A glutamate closes the target sequence, the copper chaperone CopZ, at a site where acidic loop residues lie alongside hydrophobic side chains. A 93-residue minibinder was mutated against this site, and each step was compared with the running best. All structures and effects described here came from model predictions, and none was checked by experiment.

Target: MIGIFKTNIRSHQEKQAMIQAITSSFTVASCHVDLDDCDRVLRIGDLQVAENIIIDFVQKQGFLCEVLE

Starting binder: NNHNHQDLAQMSREERIERAKRYAVAHVKRLKKGGTTFGTAIMAYLKIKELAPGIDIYDLVKEAREQGLISEEDEQILIRIFKEVEEELRKQQ

Predicted complex (target, then binder):
């Protein structure tokens, strides 16, 4: 499924670290953090786990995360 | 202990449609603020279609307007951006 999340990821370093953490922990087709978006959107293609699992994972890394809806 | 972030396979058709409308409403609010990107618009479009398979996205947007969730102006904004998304997706083939 497609995952779209609001975050407070702010820097390219934080973005790259988050992408690496997600792609290392989950099977996904794509993972991108849109730093140009006002909500610093995390976009995940072909997500195979429930959205709350991603939310908890991102929050454990020290960032805000919720479904963009 | 269910909540709004359950797996798609566990949602009813009505819950999926309601979530799809919430994505559309949230997206147009962010478009009006001028704070989103076309990449996020593509993903929002695709998420709405994933939640509501077999439903015309433009019928879904019209229903949201009829229910008072968005204005007629918001409806036209969504139609315009979703048409742009569809054009971009066609180019990628």
């Amino acid at each position: 499924m497609i995952g779209i999340f609001k975050t407070n990821i702010r820097s390219h370093q934080e973005k790259q670290a988050m992408i690496q953490a997600i792609t290392s922990s989950f099977t996904v087709a794509s993972c991108h953090v849109d730093l140009d978006d006002c909500d610093r959107v995390l976009r995940i293609g072909d997500l195979q786990v429930a959205e709350n699992i991603i939310i908890d994972f991102v929050q454990k890394q020290g960032f805000l995360c919720e479904v963009l809806e | 202990n269910n909540h709004n972030h359950q797996d798609l396979a566990q949602m009813s058709r009505e819950e999926r449609i309601e979530r799809a409308k919430r994505y559309a409403v949230a997206h147009v609010k962010r478009l009006k603020k001028g704070g989103t990107t076309f990449g996020t618009a593509i993903m929002a479009y695709l998420k709405i279609k994933e939640l509501a398979p077999g439903i015309d996205i433009y019928d879904l947007v019209k229903e949201a307007r009829e229910q008072g969730l968005i204005s007629e102006e918001d409806e036209q904004i969504l139609i315009r951006i979703f048409k742009e998304v569809e054009e971009e997706l066609r180019k990628q083939q």

The first step was T36V, at a binder loop threonine that hydrogen-bonded to target D37. It was predicted to be neutral, and the starting design was retained. Valine only grazed D37, and the backbone bond from binder G35 to target C38 disappeared, as did packing between binder R22 and target E69. The threonine hydroxyl therefore seemed dispensable.

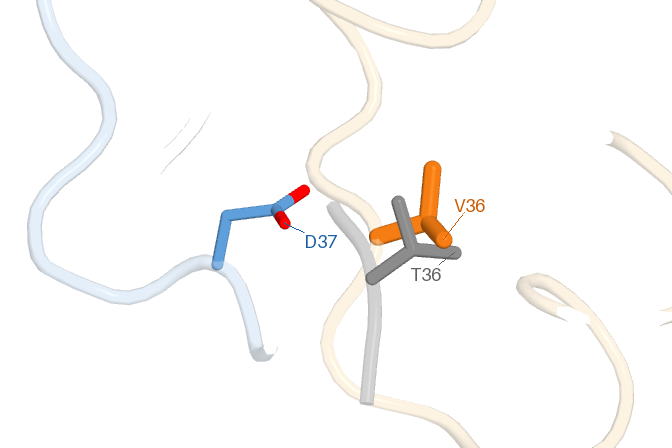
T36V beside target D37, with the old side chain gray, the new one orange and target residues blue. In every panel, a dashed line is a polar contact in that particular model; some don't hold up in repeat predictions, and the text doesn't count them.

Step 2 combined R30Q, M43I and E50W. Binder R30 had formed salt bridges with target D37 and D39 and lain against L68, binder M43 had touched target I2, I4 and R43, and binder E50 had met target M1 and hydrogen-bonded to the I2 backbone. The variant scored far below the running best and was discarded. The model could not place it reliably, and no single mutation could be blamed.

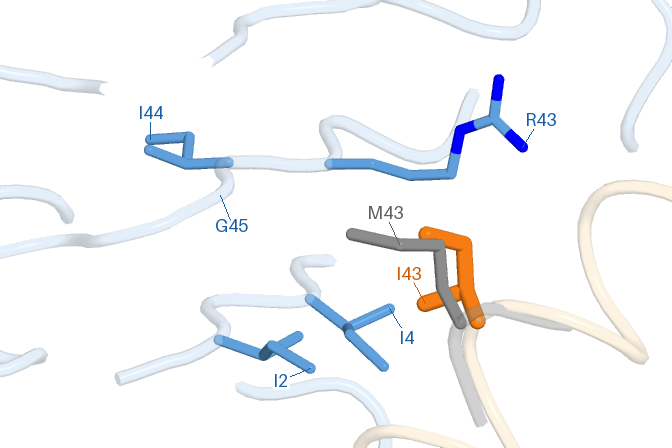
M43I overlaid on the earlier pose, with target I2, I4, R43, I44 and G45.

Step 3 made T40Q in the binder's second helix, where threonine hydrogen-bonded to target D34 and rested on V41. Predicted affinity was much lower, and the mutation was dropped. No dependable binding geometry emerged. Glutamine can also form hydrogen bonds, but its longer side chain probably could not reproduce the short-range fit of threonine.

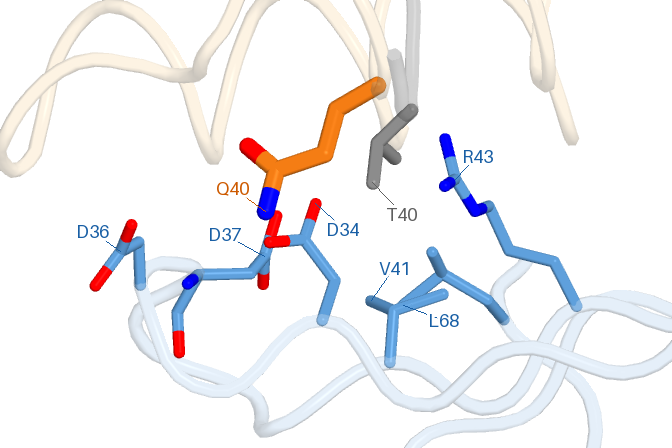
T40Q overlaid on the earlier pose, near target D34, V41 and R43.

Q6D, L8I and E50P followed in step 4. In the binder's N-terminal loop, Q6 had brushed target E51 and L8 had no lasting contact, while the helical E50 engaged target M1 and I2. By the model, this rejected variant was far less likely to bind. Its placement was uncertain. Proline may have distorted the second helix, although its effect was not isolated.

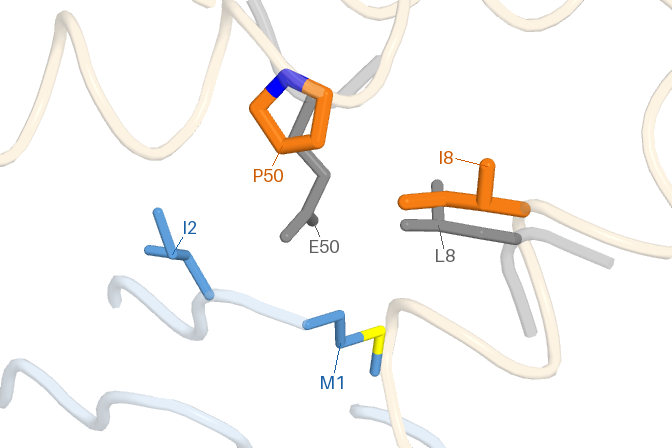
E50P and L8I overlaid on the earlier pose, with target M1 and I2.

Step 5 introduced M43V, shortening the binder side chain that lay on target I2, I4 and R43. Predicted binding was about the same, so methionine stayed. Valine still reached I4 and R43 but not I2, and binder R22 no longer leaned on target E69. A smaller hydrophobic residue evidently covered enough of the patch to substitute.

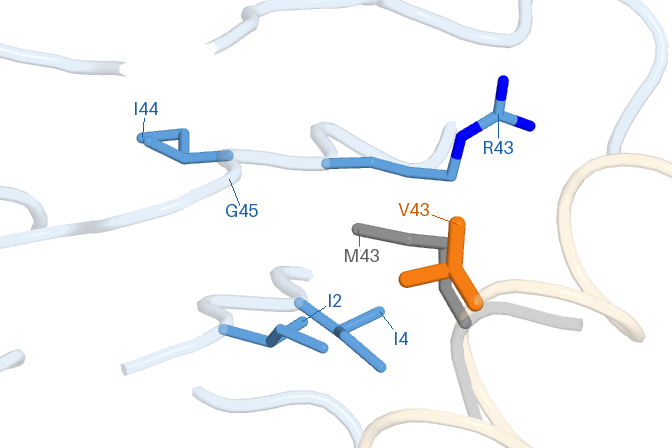
M43V with target I2, I4, R43, I44 and G45.

In step 6, R30L replaced the first-helix arginine that paired with target D37 and D39 and touched L68. This was predicted to be strongly deleterious and was not kept. The model found no convincing arrangement for the complex. Leucine might suit L68, but it offers the aspartates no counter-charge, which suggested that the salt bridges anchored the binder.

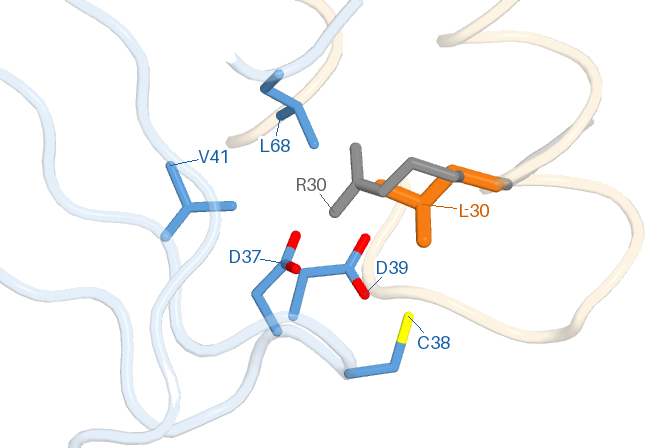
R30L overlaid on the earlier pose, near target D37, D39 and L68.

Step 7 brought together T36S, L46A and E50D. Binder T36 had bonded to target D37, L46 had skimmed target I2, and E50 had contacted target M1 and the I2 backbone. Predicted binding was far weaker, and the starting design stood. No trustworthy pose was obtained. The shorter aspartate may have fallen short of the I2 backbone, but the other mutations could also have contributed.

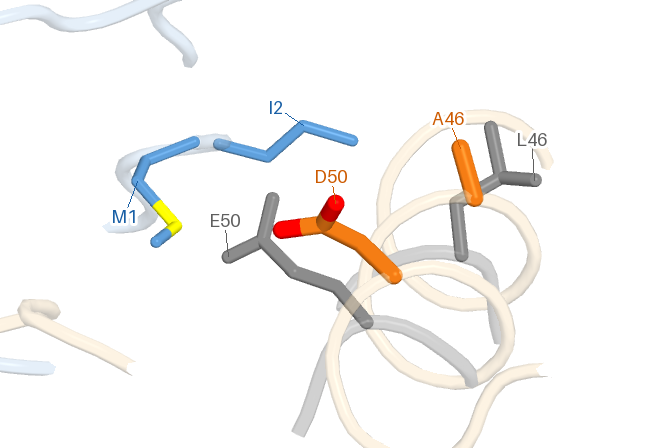
E50D and L46A with target M1 and I2.

Step 8 comprised H5Y, D7S and Y23L. In the binder loop, H5 had touched target I55 and V67, and D7 had no stable partner. Y23, in the first helix, had lain across target I4, L68 and E69. The variant scored far above the starting design and became the running best, with all three mutations carried forward. Y5 and S7 made no persistent contacts, and L23 touched only L68, so the contacts did not explain the gain. A better fit for leucine and the removal of a negative charge near an acidic target were both possible, but neither was tested alone.

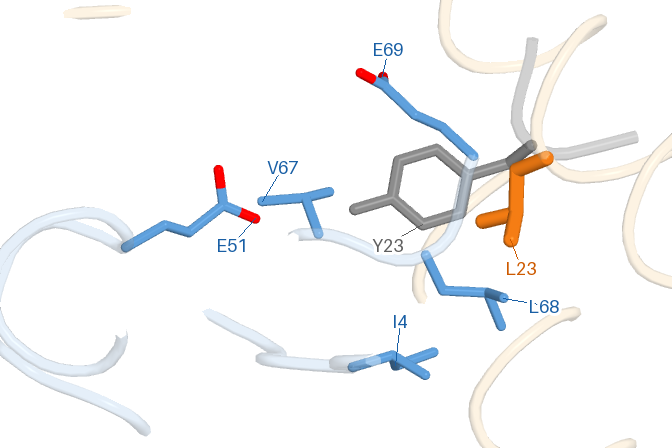
Y23L with target I4, E51, V67, L68 and E69.

Step 9 tested M43W, where the binder methionine now touched target I4 and R43. Predicted affinity was higher, and tryptophan was adopted. It spread over target I2, R43, I44 and G45, while binder E50 replaced L46 in packing against I2. The broad, flat ring probably suited the strand surface, where G45 has no side chain to obstruct it.

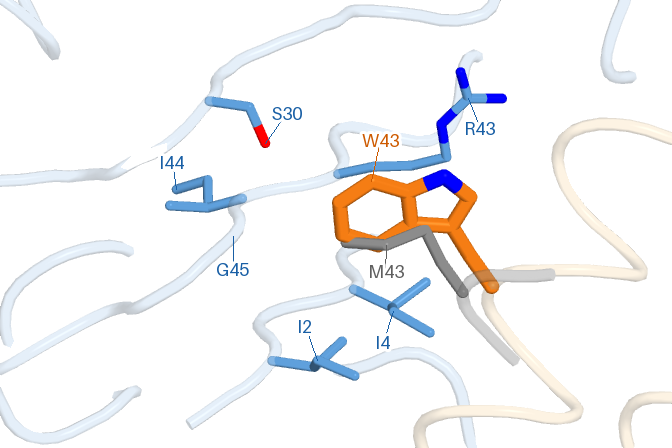
M43W with target I2, I4, S30, R43, I44 and G45.

R19E, in step 10, reversed the charge of a first-helix residue that formed salt bridges with target E51 and E69. The design was much less likely to bind, by the model, and arginine was retained. E19 had no lasting partner. Binder R22 left target E69 and bonded to the L68 backbone, and binder L23 lost its contact with L68. Repulsion between glutamates probably unsettled this edge of the interface.

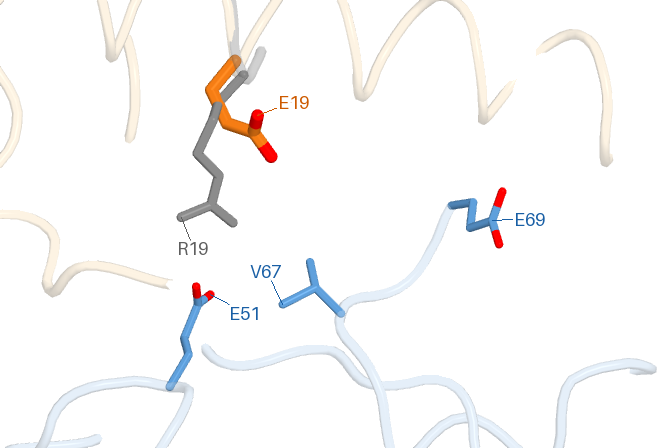
R19E with target E51, V67 and E69.

Step 11 made R22L one helical turn away, at an arginine that lay along target E69 and paired with its charge. The mutation was predicted to be deleterious and was set aside. Leucine made no sustained contact. The penalty was smaller than for R19E, perhaps because no opposing charge was introduced and binder R19 remained available to E69.

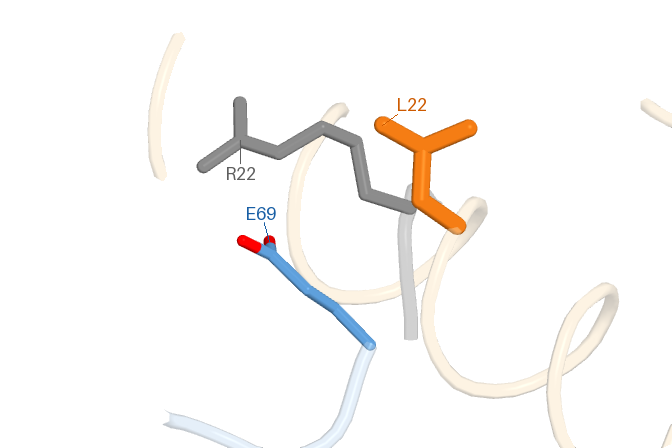
R22L beside target E69.

In step 12, L8F enlarged a binder loop residue that by then rested against target M1. The variant scored level with the running best and was not adopted. Phenylalanine kept the M1 contact, and binder L23 and W43 both picked up target I4. Either hydrophobic side chain apparently sufficed here, and the added contacts brought no predicted advantage.

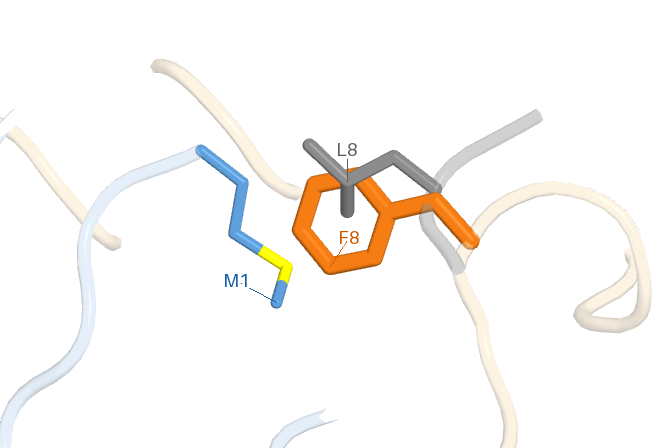
L8F beside target M1.

Step 13 examined W43Q, at the binder ring covering target I2, R43, I44 and G45. Predicted binding was weaker, so tryptophan remained. Glutamine reached only R43, and packing of binder L8 on target M1 and of binder E50 on target I2 was lost. Together with the methionine and valine results, this suggested a preference for broad hydrophobic coverage.

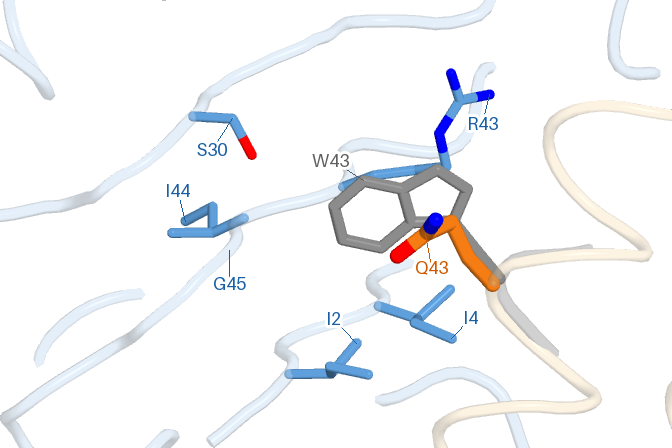
W43Q with target I2, I4, S30, R43, I44 and G45.

Step 14 joined H3T, R30Q and G35L. Binder H3 had no regular contact, R30 engaged target D37, D39 and L68, and G35 shared a backbone hydrogen bond with target C38. Predicted affinity was far lower, and the set was rejected. The binder could not be positioned with confidence. The result matched the other variants lacking R30, although replacing a flexible loop glycine may have added strain.

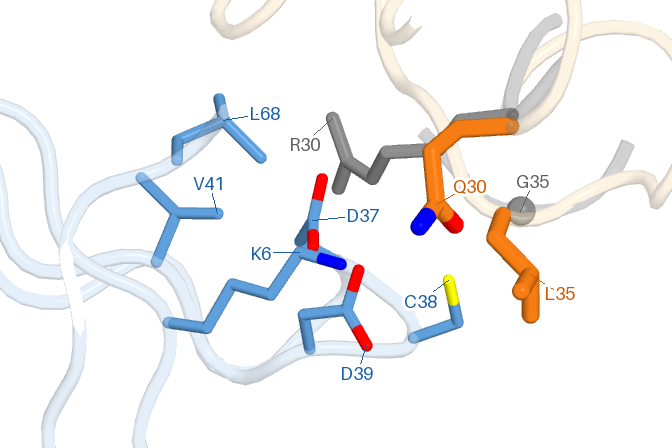
R30Q and G35L overlaid on the earlier pose, near target D37, C38, D39 and L68.

N4H, T36N and T40Y made up step 15. Binder N4 had lightly touched target N52, T36 had bonded to target D37, and T40 had bonded to target D34 and R43 while resting on V41. The variant scored below the running best, which was kept. H4 and N36 only grazed the same partners, Y40 lay against target I4 and L68, and binder Y5 met target N52. Binder G35 and T37 lost their bonds to target C38 and D34, and binder L23 left target L68. The bulky tyrosine may have disturbed the polar network, but it was not tested alone.

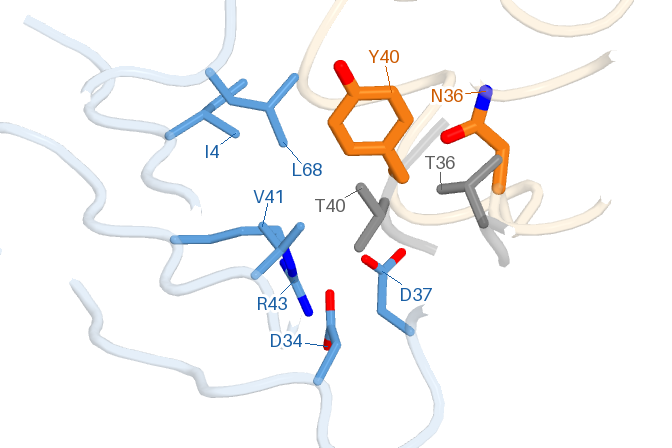
T40Y and T36N with target I4, D34, D37, V41, R43 and L68.

Step 16 was H3K, at a binder loop position without a stable target contact. The model gave essentially the same likelihood of binding, and histidine stayed. Lysine found no partner either, suggesting that extra positive charge did little without an acidic residue in reach.

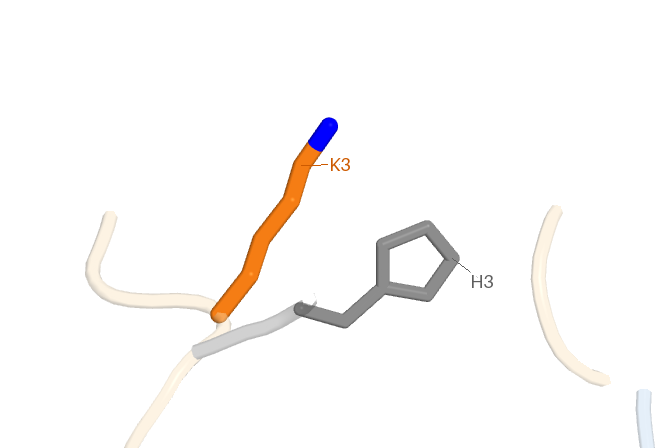
H3K with the old binder overlaid on the new pose and no target residue close enough to draw.

Step 17 placed A64L in the binder's third helix, where alanine had no persistent contact with the target. It was predicted to be beneficial and entered the running best. Leucine also stayed clear of the target, so interface contacts did not account for the gain. Better packing within the binder was one possible cause.

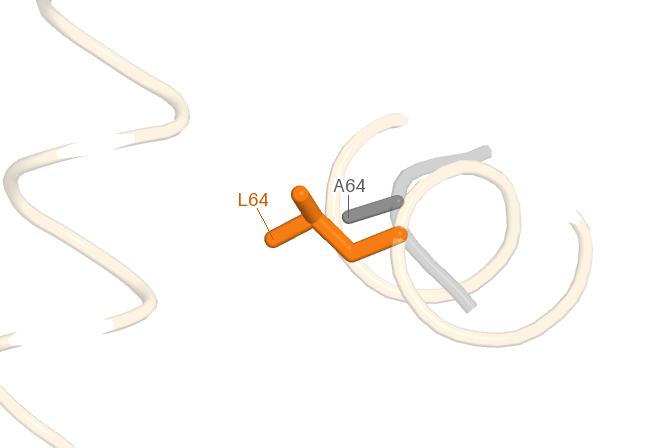
A64L, with no target residue close enough to draw.

In step 18, K47L replaced a second-helix lysine that lay on target I2 and I4, hydrogen-bonded to the I2 backbone and formed a salt bridge with E51. Predicted binding was much weaker, and the mutation was discarded. Leucine preserved the hydrophobic contacts but neither polar one. Binder S7 gained target A50, and binder L46 replaced E50 in packing against target I2. The charged tip of lysine thus appeared to supply something that packing could not.

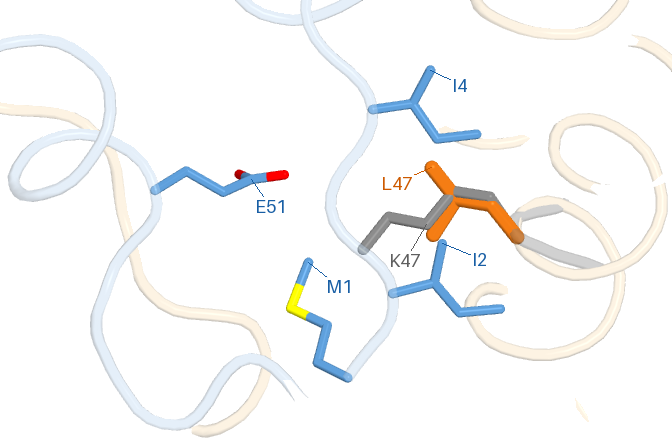
K47L with target M1, I2, I4 and E51.

The best design overall came from step 17 and carried H5Y, D7S, Y23L, M43W and A64L. It scored far above the starting design, and its interface was modelled with confidence.

Final binder: NNHNYQSLAQMSREERIERAKRLAVAHVKRLKKGGTTFGTAIWAYLKIKELAPGIDIYDLVKELREQGLISEEDEQILIRIFKEVEEELRKQQ

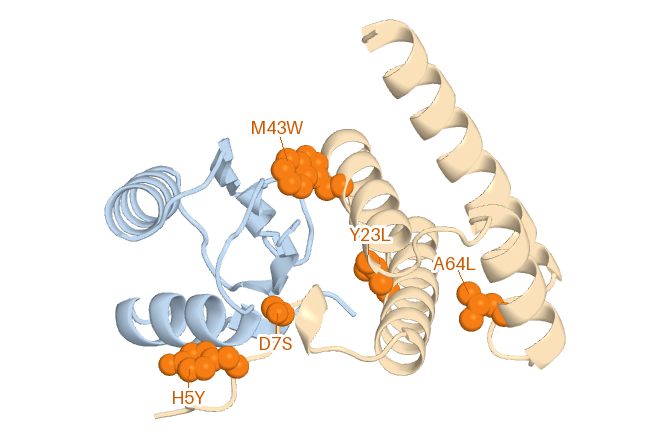
The final complex, with the target pale blue, the binder pale orange and side chains that differ from the start as orange spheres.

The predictions favored a binder that placed positive charges against the target's acidic residues. Binder R30 served target D37 and D39, R19 served E51 and E69, and R22 also paired with E69. Binder K47 combined packing on target I2 and I4 with polar bonds to E51 and the I2 backbone. Leucine at 22, 30 or 47 and glutamate at 19 all lowered predicted affinity and were the clearest substitutions to avoid.

On the target's strand surface, the model preferred a large aromatic residue at binder position 43, covering I2, I4, R43, I44 and G45. Leucine at binder position 23 fitted against target I4 and L68, although its own contribution was unresolved. Binder position 40 favored threonine, close to target D34, V41 and R43, over a longer side chain. Binder E50, at target M1 and I2, appeared worth keeping, though it was changed only in combination. Binder positions 3, 8 and 36 tolerated the single mutations tried, and the predicted gain from leucine at 64 suggested that positions away from the interface also deserved attention.